# Tuning a minibinder against Topoisomerase I damage affected protein 2

Our target was Topoisomerase I damage affected protein 2, from Cyberlindnera fabianii.

Target sequence: MPAPFTKEDVEALVKAYIHDNDTSDVNHLIQHVLTELKGSTTDYKILVSATLLSQHMGSLDGKHSVGFLWNEETDGHYAVKFETGESWLLVSVSYVKM

Starting binder: GPPKKLDVDVVIRLIKDDPDEDDRIYLVNIEPKGEGVSFNFALDGSLKEAKELAESVLSGIKNPKVNLKIIN

Structure prediction before any mutation:
């Protein structure tokens, strides 16, 4: 089953957000990303997370934090990383078929 | 003395509710106090699923004292 969006789609959304907005309010960022990605699918639940910590980025894997049933044929996870000034922004997106 | 617990603030906030479309978005913020880190999620789902997500994250925190607030 094809993914509802690509990693490149997520990268583009976050890059556009960073271009126009302050990244200090991660809640606004993750709400924005979720809202945009929901517009591209009706069949998936979406989970978005973000943090500004470079040393601990790998300790939170989005698919390990999801309490949904996980089907490797339909479900997936993207992690994208951006350098923002003197910190790192990690955005994680999981998609789980309903 | 007894082992110290880590205060963890958990806020679950409903930010979109369209019952005609079954379209709900929750924010889940989890902040272990004094650790300089927070876990921040936006979830396309139900309150039950937001609570389950929070519980999954909390299971990775040793000896938490959870302060939960739900804003619907």
């Amino acid at each position: 089953m094809p993914a509802p969006f690509t990693k490149e789609d997520v990268e583009a959304l976050v890059k556009a957000y960073i271009h126009d907005n302050d990244t200090s309010d991660v809640n606004h960022l993750i709400q924005h990303v979720l809202t945009e990605l929901k517009g591209s699918t009706t069949d998936y639940k979406i989970l978005v997370s973000a943090t500004l910590l470079s040393q601990h980025m790998g300790s939170l894997d989005g698919k390990h934090s999801v309490g949904f049933l996980w089907n490797e044929e339909t479900d997936g996870h993207y992690a994208v990383k951006f350098e923002t000034g003197e910190s790192w922004l990690l955005v994680s997106v999981s998609y789980v078929k309903m | 003395g007894p082992p110290k617990k880590l205060d963890v603030d958990v806020v679950i906030r409903l930010i979109k509710d369209d019952p005609d479309e079954d379209d709900r978005i929750y924010l889940v913020n989890i902040e272990p106090k004094g650790e300089g880190v927070s876990f921040n999620f936006a979830l396309d789902g139900s309150l039950k699923e937001a609570k389950e997500l929070a519980e999954s994250v909390l299971s990775g925190i040793k000896n938490p004292k959870v302060n939960l607030k739900i804003i619907n």

Every structure and every effect on binding here was computed by a predictive model, not measured.

## The binder's helix near target H64

We began with S56->G, in the binder's helix, and predicted affinity was essentially unchanged. The serine had only grazed target H64 and S65, and glycine made no lasting contact, so there was apparently little to lose. The starting design remained the template, meaning the best design so far, on which each candidate was built.

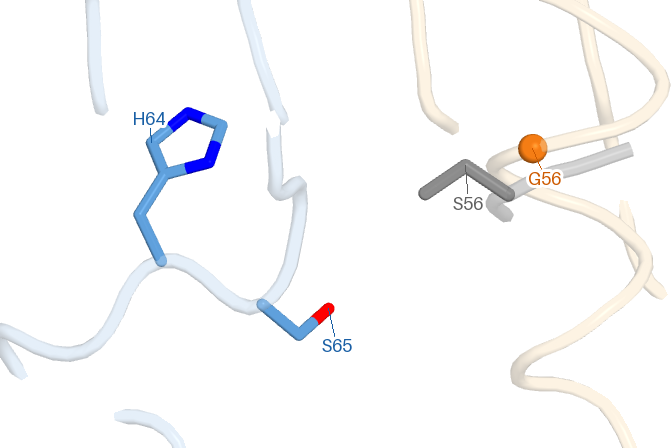
S56->G beside target H64 and S65, with the old side chain gray, the new one orange and target residues blue. Dashes in these pictures mark polar contacts in a single prediction; some don't hold up in repeat predictions, and the text doesn't count them.

## The paired strands and target I30

The next candidate, A42->Y in the binder's third strand, scored far below the template. Alanine had nestled against target I30 and L34 while its backbone hydrogen-bonded to target V48, joining the two proteins strand to strand. With tyrosine, no reliable binding arrangement emerged, probably because the ring had no room beneath the target helix.

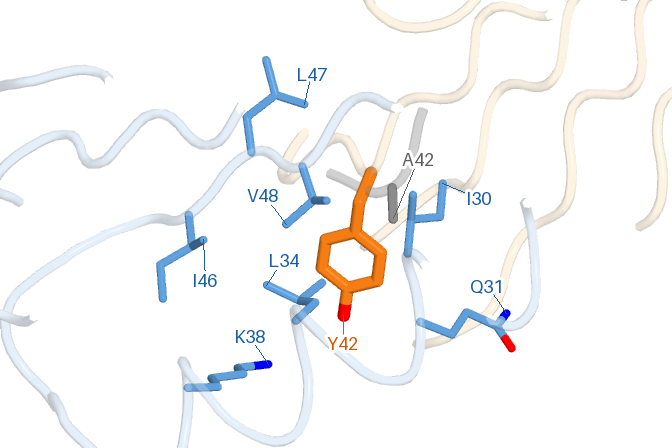
A42->Y among target I30, L34 and V48.

I25->D/A42->M gave a poorer predicted binder. On the second strand, aspartate still touched target L34 and formed a salt bridge with target K38, while methionine kept alanine's contacts and reached target Q31. New backbone bonds appeared farther along, but binder I15 lost Q31 and binder D44 lost its bridge to K38. The newcomers may have competed with their neighbours, though neither could be blamed alone.

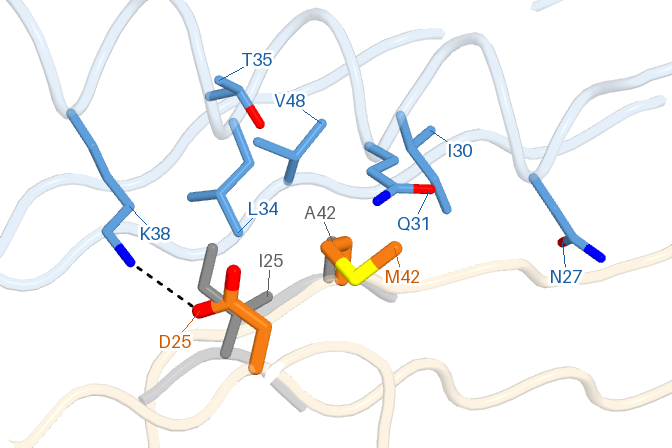
I25->D/A42->M with target I30, Q31, L34 and K38.

What about A42->S? It was predicted to be tolerated, and the template stayed as it was. Serine preserved alanine's contacts and added a hydrogen bond to the backbone of target I30, while the strand pairing extended to target L52 and S54. These additions brought no clear gain, suggesting that small size was what mattered here.

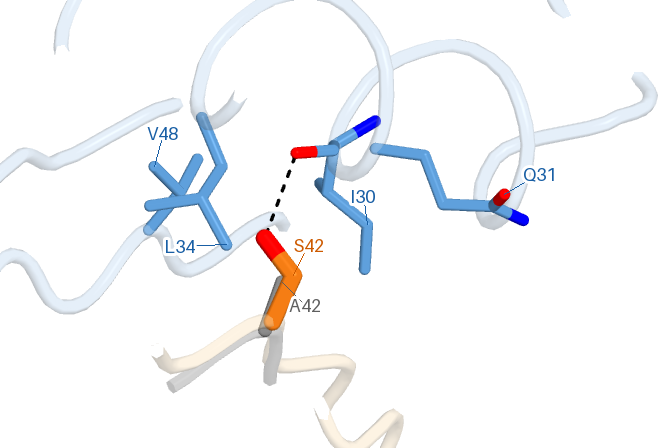
A42->S next to target I30, L34 and V48.

## Around target K38

D44->N, farther along the third strand, scored above the template and replaced it. Asparagine retained the backbone bond to target I46 and the contact with target L34, but exchanged the salt bridge to target K38 for a neutral hydrogen bond. Why should that help? Binder D23 already paired with that lysine, so perhaps a second negative charge did not repay the cost of shedding its water.

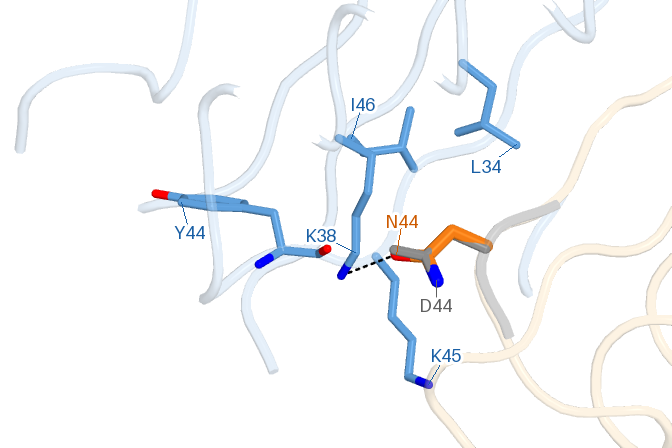
D44->N with target L34, K38 and I46.

On this new template, the loop substitution D23->N had a neutral predicted effect and was not kept. Here too, a salt bridge to target K38 became a hydrogen bond, so a polar partner seemed sufficient at this position, charged or not.

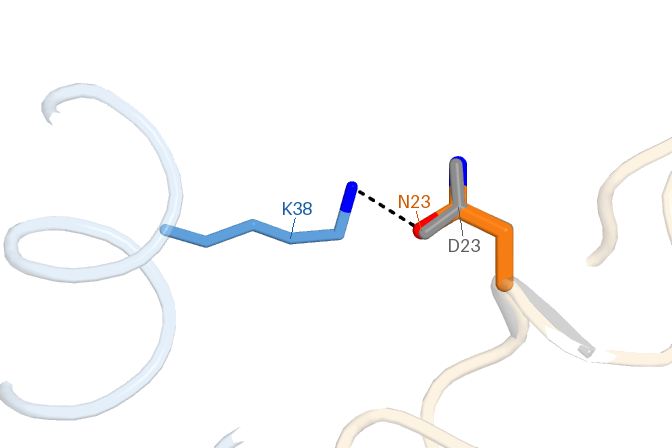
D23->N facing target K38.

With I15->V/D22->I, predicted affinity was higher, and both substitutions joined N44 in the template. Valine, on the first strand, touched target Q31 as isoleucine had. Loop position 22 gave up a backbone hydrogen bond to target K45 and now brushed target K38, Y44 and M98. Meanwhile, binder N44 gained hydrogen bonds to the backbone of target Y44 and I46, although binder N40 lost its backbone bond to target A50. Better seating of N44 could explain the gain, but we could not credit either substitution separately.

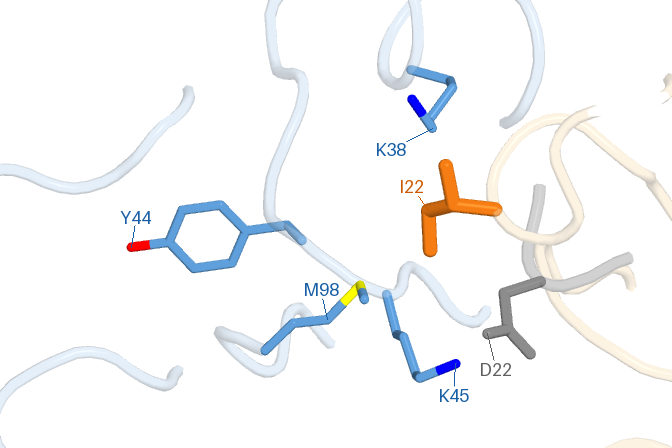
D22->I near target K38, Y44, K45 and M98, with the old binder laid onto the new pose.

## Target N27 and the sheet around S49

The candidate N29->S/F41->M was a much poorer predicted binder. On the second strand, N29 had hydrogen-bonded to target N27, and the shorter serine held no stable contact. On the third, F41 had rested against target L47, S49 and L60, and methionine no longer reached L60. Either loss might have been responsible, and recovering the backbone bond from binder N40 to target A50 did not compensate.

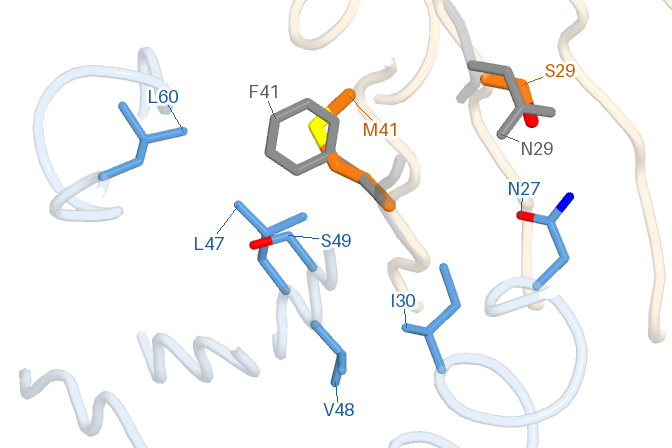
N29->S/F41->M with target N27, L47, S49 and L60.

For N40->E/F41->K, the predicted effect was strongly negative. Binder N40 had leaned on target V26, and F41 on the leucine-rich patch we just saw, but this candidate could not be placed with confidence. Putting charges against largely nonpolar surfaces was a plausible cause.

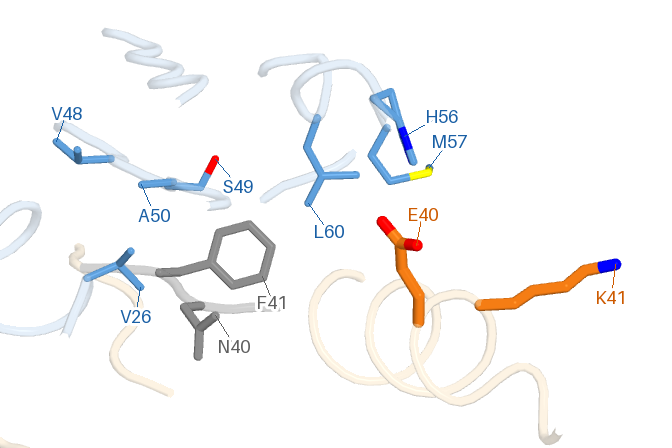
N40->E/F41->K laid onto the template's pose, near target V26, S49 and L60.

## Between target L34 and the edge of the sheet

N44->F was predicted to be severely damaging. Phenylalanine still touched target L34 and K38, but its ring could not reproduce the amide's hydrogen bonds to the backbone of target Y44 and I46, and the strand pairing with I46 disappeared too. Farther away, binder F41 lost target L60 and binder L53 lost target S65. Nonpolar bulk appeared to be no replacement for those bonds.

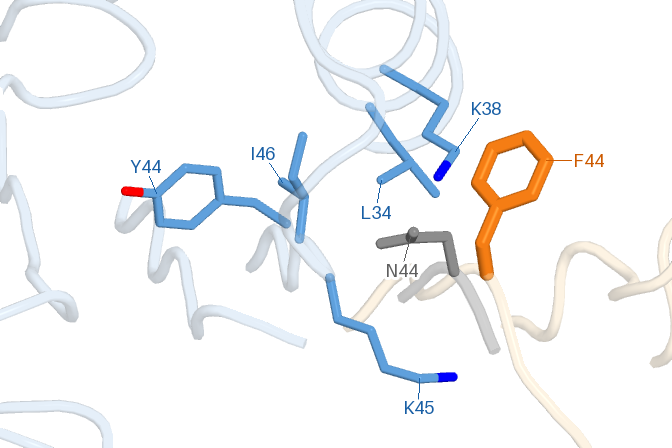
N44->F beside target L34, K38, Y44 and I46.

Predicted affinity was also much lower for I25->M/N29->A, both on the second strand. Methionine extended isoleucine's contact with target L34 to Q31 and T35, whereas alanine forfeited the hydrogen bond to target N27. That bond had also vanished in the candidate carrying N29->S, which pointed to N29, although neither candidate changed it alone.

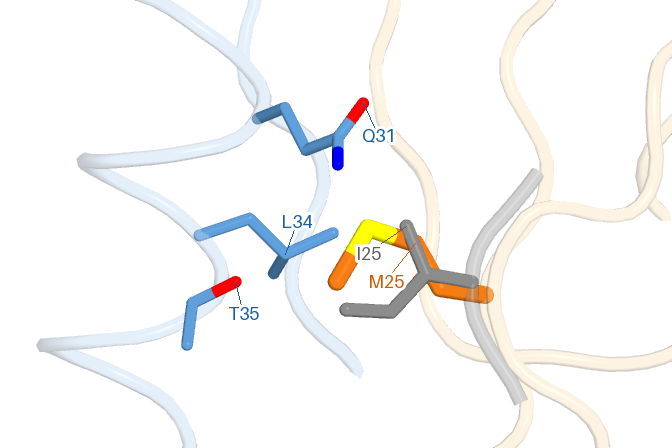
I25->M against target Q31, L34 and T35.

## The binder's helix over target K45 and L47

L43->S/L53->Q scored far below the template. These binder leucines, one from the third strand and one from the helix, had converged on target L47, with L53 also touching target S65. Making both polar left no dependable model of the complex, presumably because a small hydrophobic cluster had been dismantled.

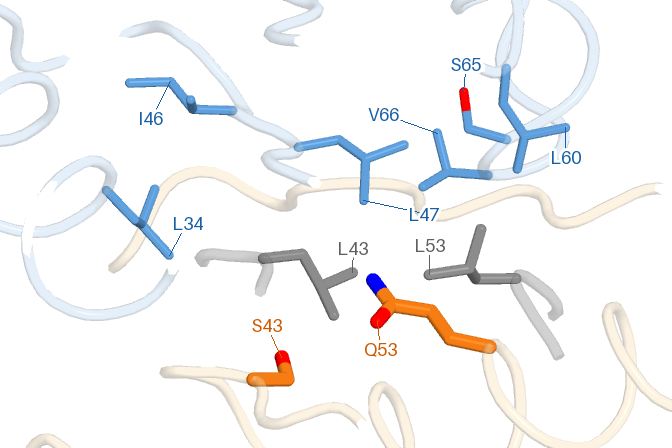
L43->S/L53->Q laid onto the template's pose, around target L47 and S65.

A single helix substitution, E49->Y, made a far poorer predicted binder. Glutamate had formed a salt bridge with target K45, while tyrosine merely skimmed target L47 and F68. The binder shifted, picking up some contacts but losing others, including the bond from its N44 to the backbone of target Y44. The charge pair may therefore have helped hold the binder in position.

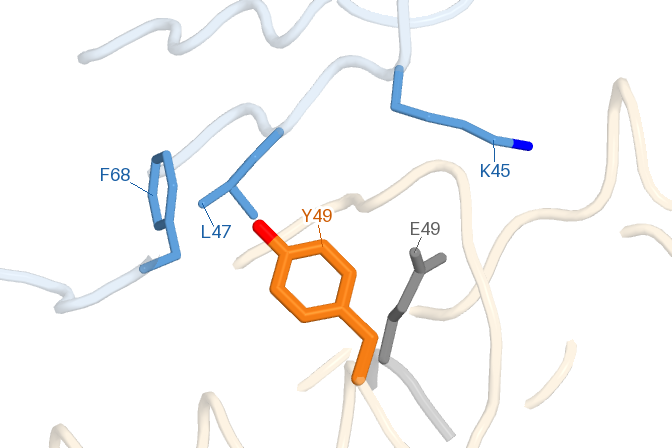
E49->Y with target K45, L47 and F68.

## The binder's loop and third strand

The candidate D23->N/E52->K scored level with the template, which we retained. Binder position 23 again traded its salt bridge to target K38 for a hydrogen bond, and helix position 52 made no persistent contact with either charge. Target S65 lost its contact with binder L53 but gained a hydrogen bond from binder S56 to its backbone, possibly an even exchange.

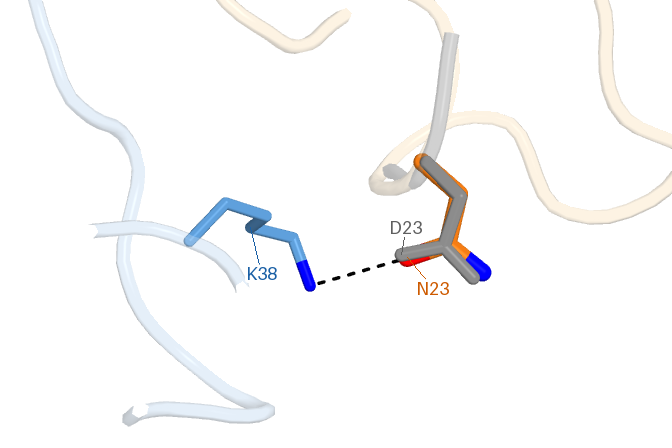
D23->N alongside target K38.

F41->Y/A42->R had a large negative predicted effect. The original residues had fitted against target L47, S49 and L60 on one side of the strand and target I30 and L34 on the other; now no convincing complex was found. Arginine was probably too large for alanine's niche, as tyrosine had seemed to be, though the new hydroxyl at position 41 may have contributed.

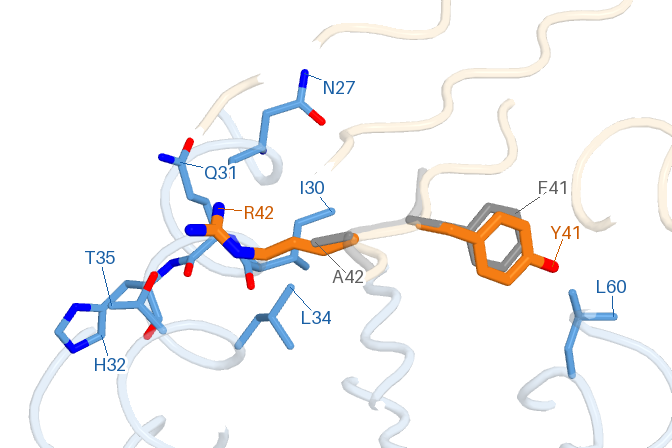
F41->Y/A42->R laid onto the template's pose, near target I30, L34 and L60.

With N44->T, predicted affinity was much lower. Threonine kept the hydrogen bonds to target I46, but lacked asparagine's bond to the backbone of target Y44 and its contact with target K45. The binder shifted, and its L53 left target S65. Polarity alone was apparently insufficient without the amide's reach and geometry.

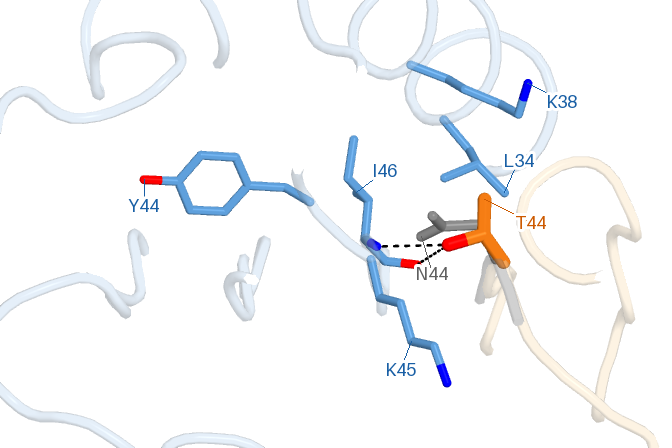
N44->T with target K38, Y44, K45 and I46.

N44->Y/L53->F was predicted to be highly damaging. It removed the amide that bonded to the target backbone and enlarged the side chain beside target L47, and the binder's placement became uncertain. Given the result for N44->F, tyrosine might have sufficed to cause this, so we learned little about L53->F itself.

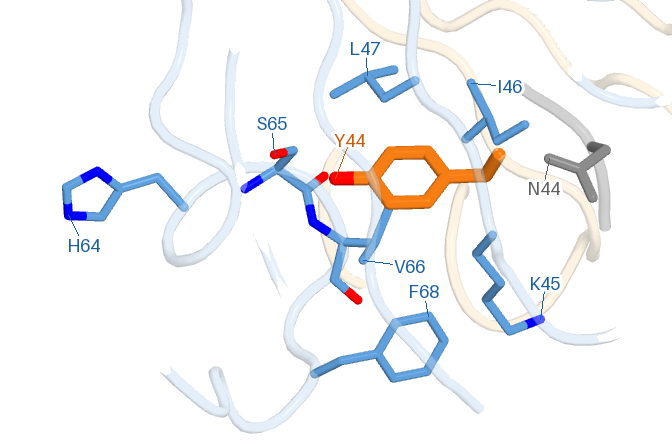
N44->Y laid onto the template's pose, with target K45, I46 and L47.

## What this target wants

The best design carried I15->V/D22->I/D44->N. It scored far above the starting binder, and its interface was confidently predicted.

Final sequence: GPPKKLDVDVVIRLVKDDPDEIDRIYLVNIEPKGEGVSFNFALNGSLKEAKELAESVLSGIKNPKVNLKIIN

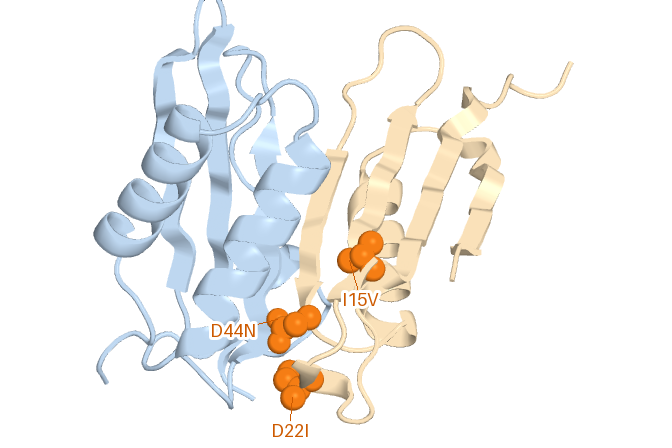
The final complex, with the target pale blue, the binder pale orange and the side chains changed from the start as orange spheres.

So what should we take away? The predictions favored a binder whose third strand paired with target I46 and V48. Single substitutions gave the clearest lessons: a small alanine or serine at binder position 42 beneath target I30 and L34, asparagine at 44 for the target backbone, and glutamate at 49 for target K45.

Paired substitutions suggested, less firmly, keeping binder F41, L43 and L53 as a hydrophobic group around target L47, and binder N29 as a partner for target N27. Binder V15 and I22 were favored together, while position 23 accepted aspartate or asparagine opposite target K38. The predictions argued against bulk at binder position 42, rings or threonine at 44, tyrosine at 49, and polar or charged side chains within the hydrophobic group.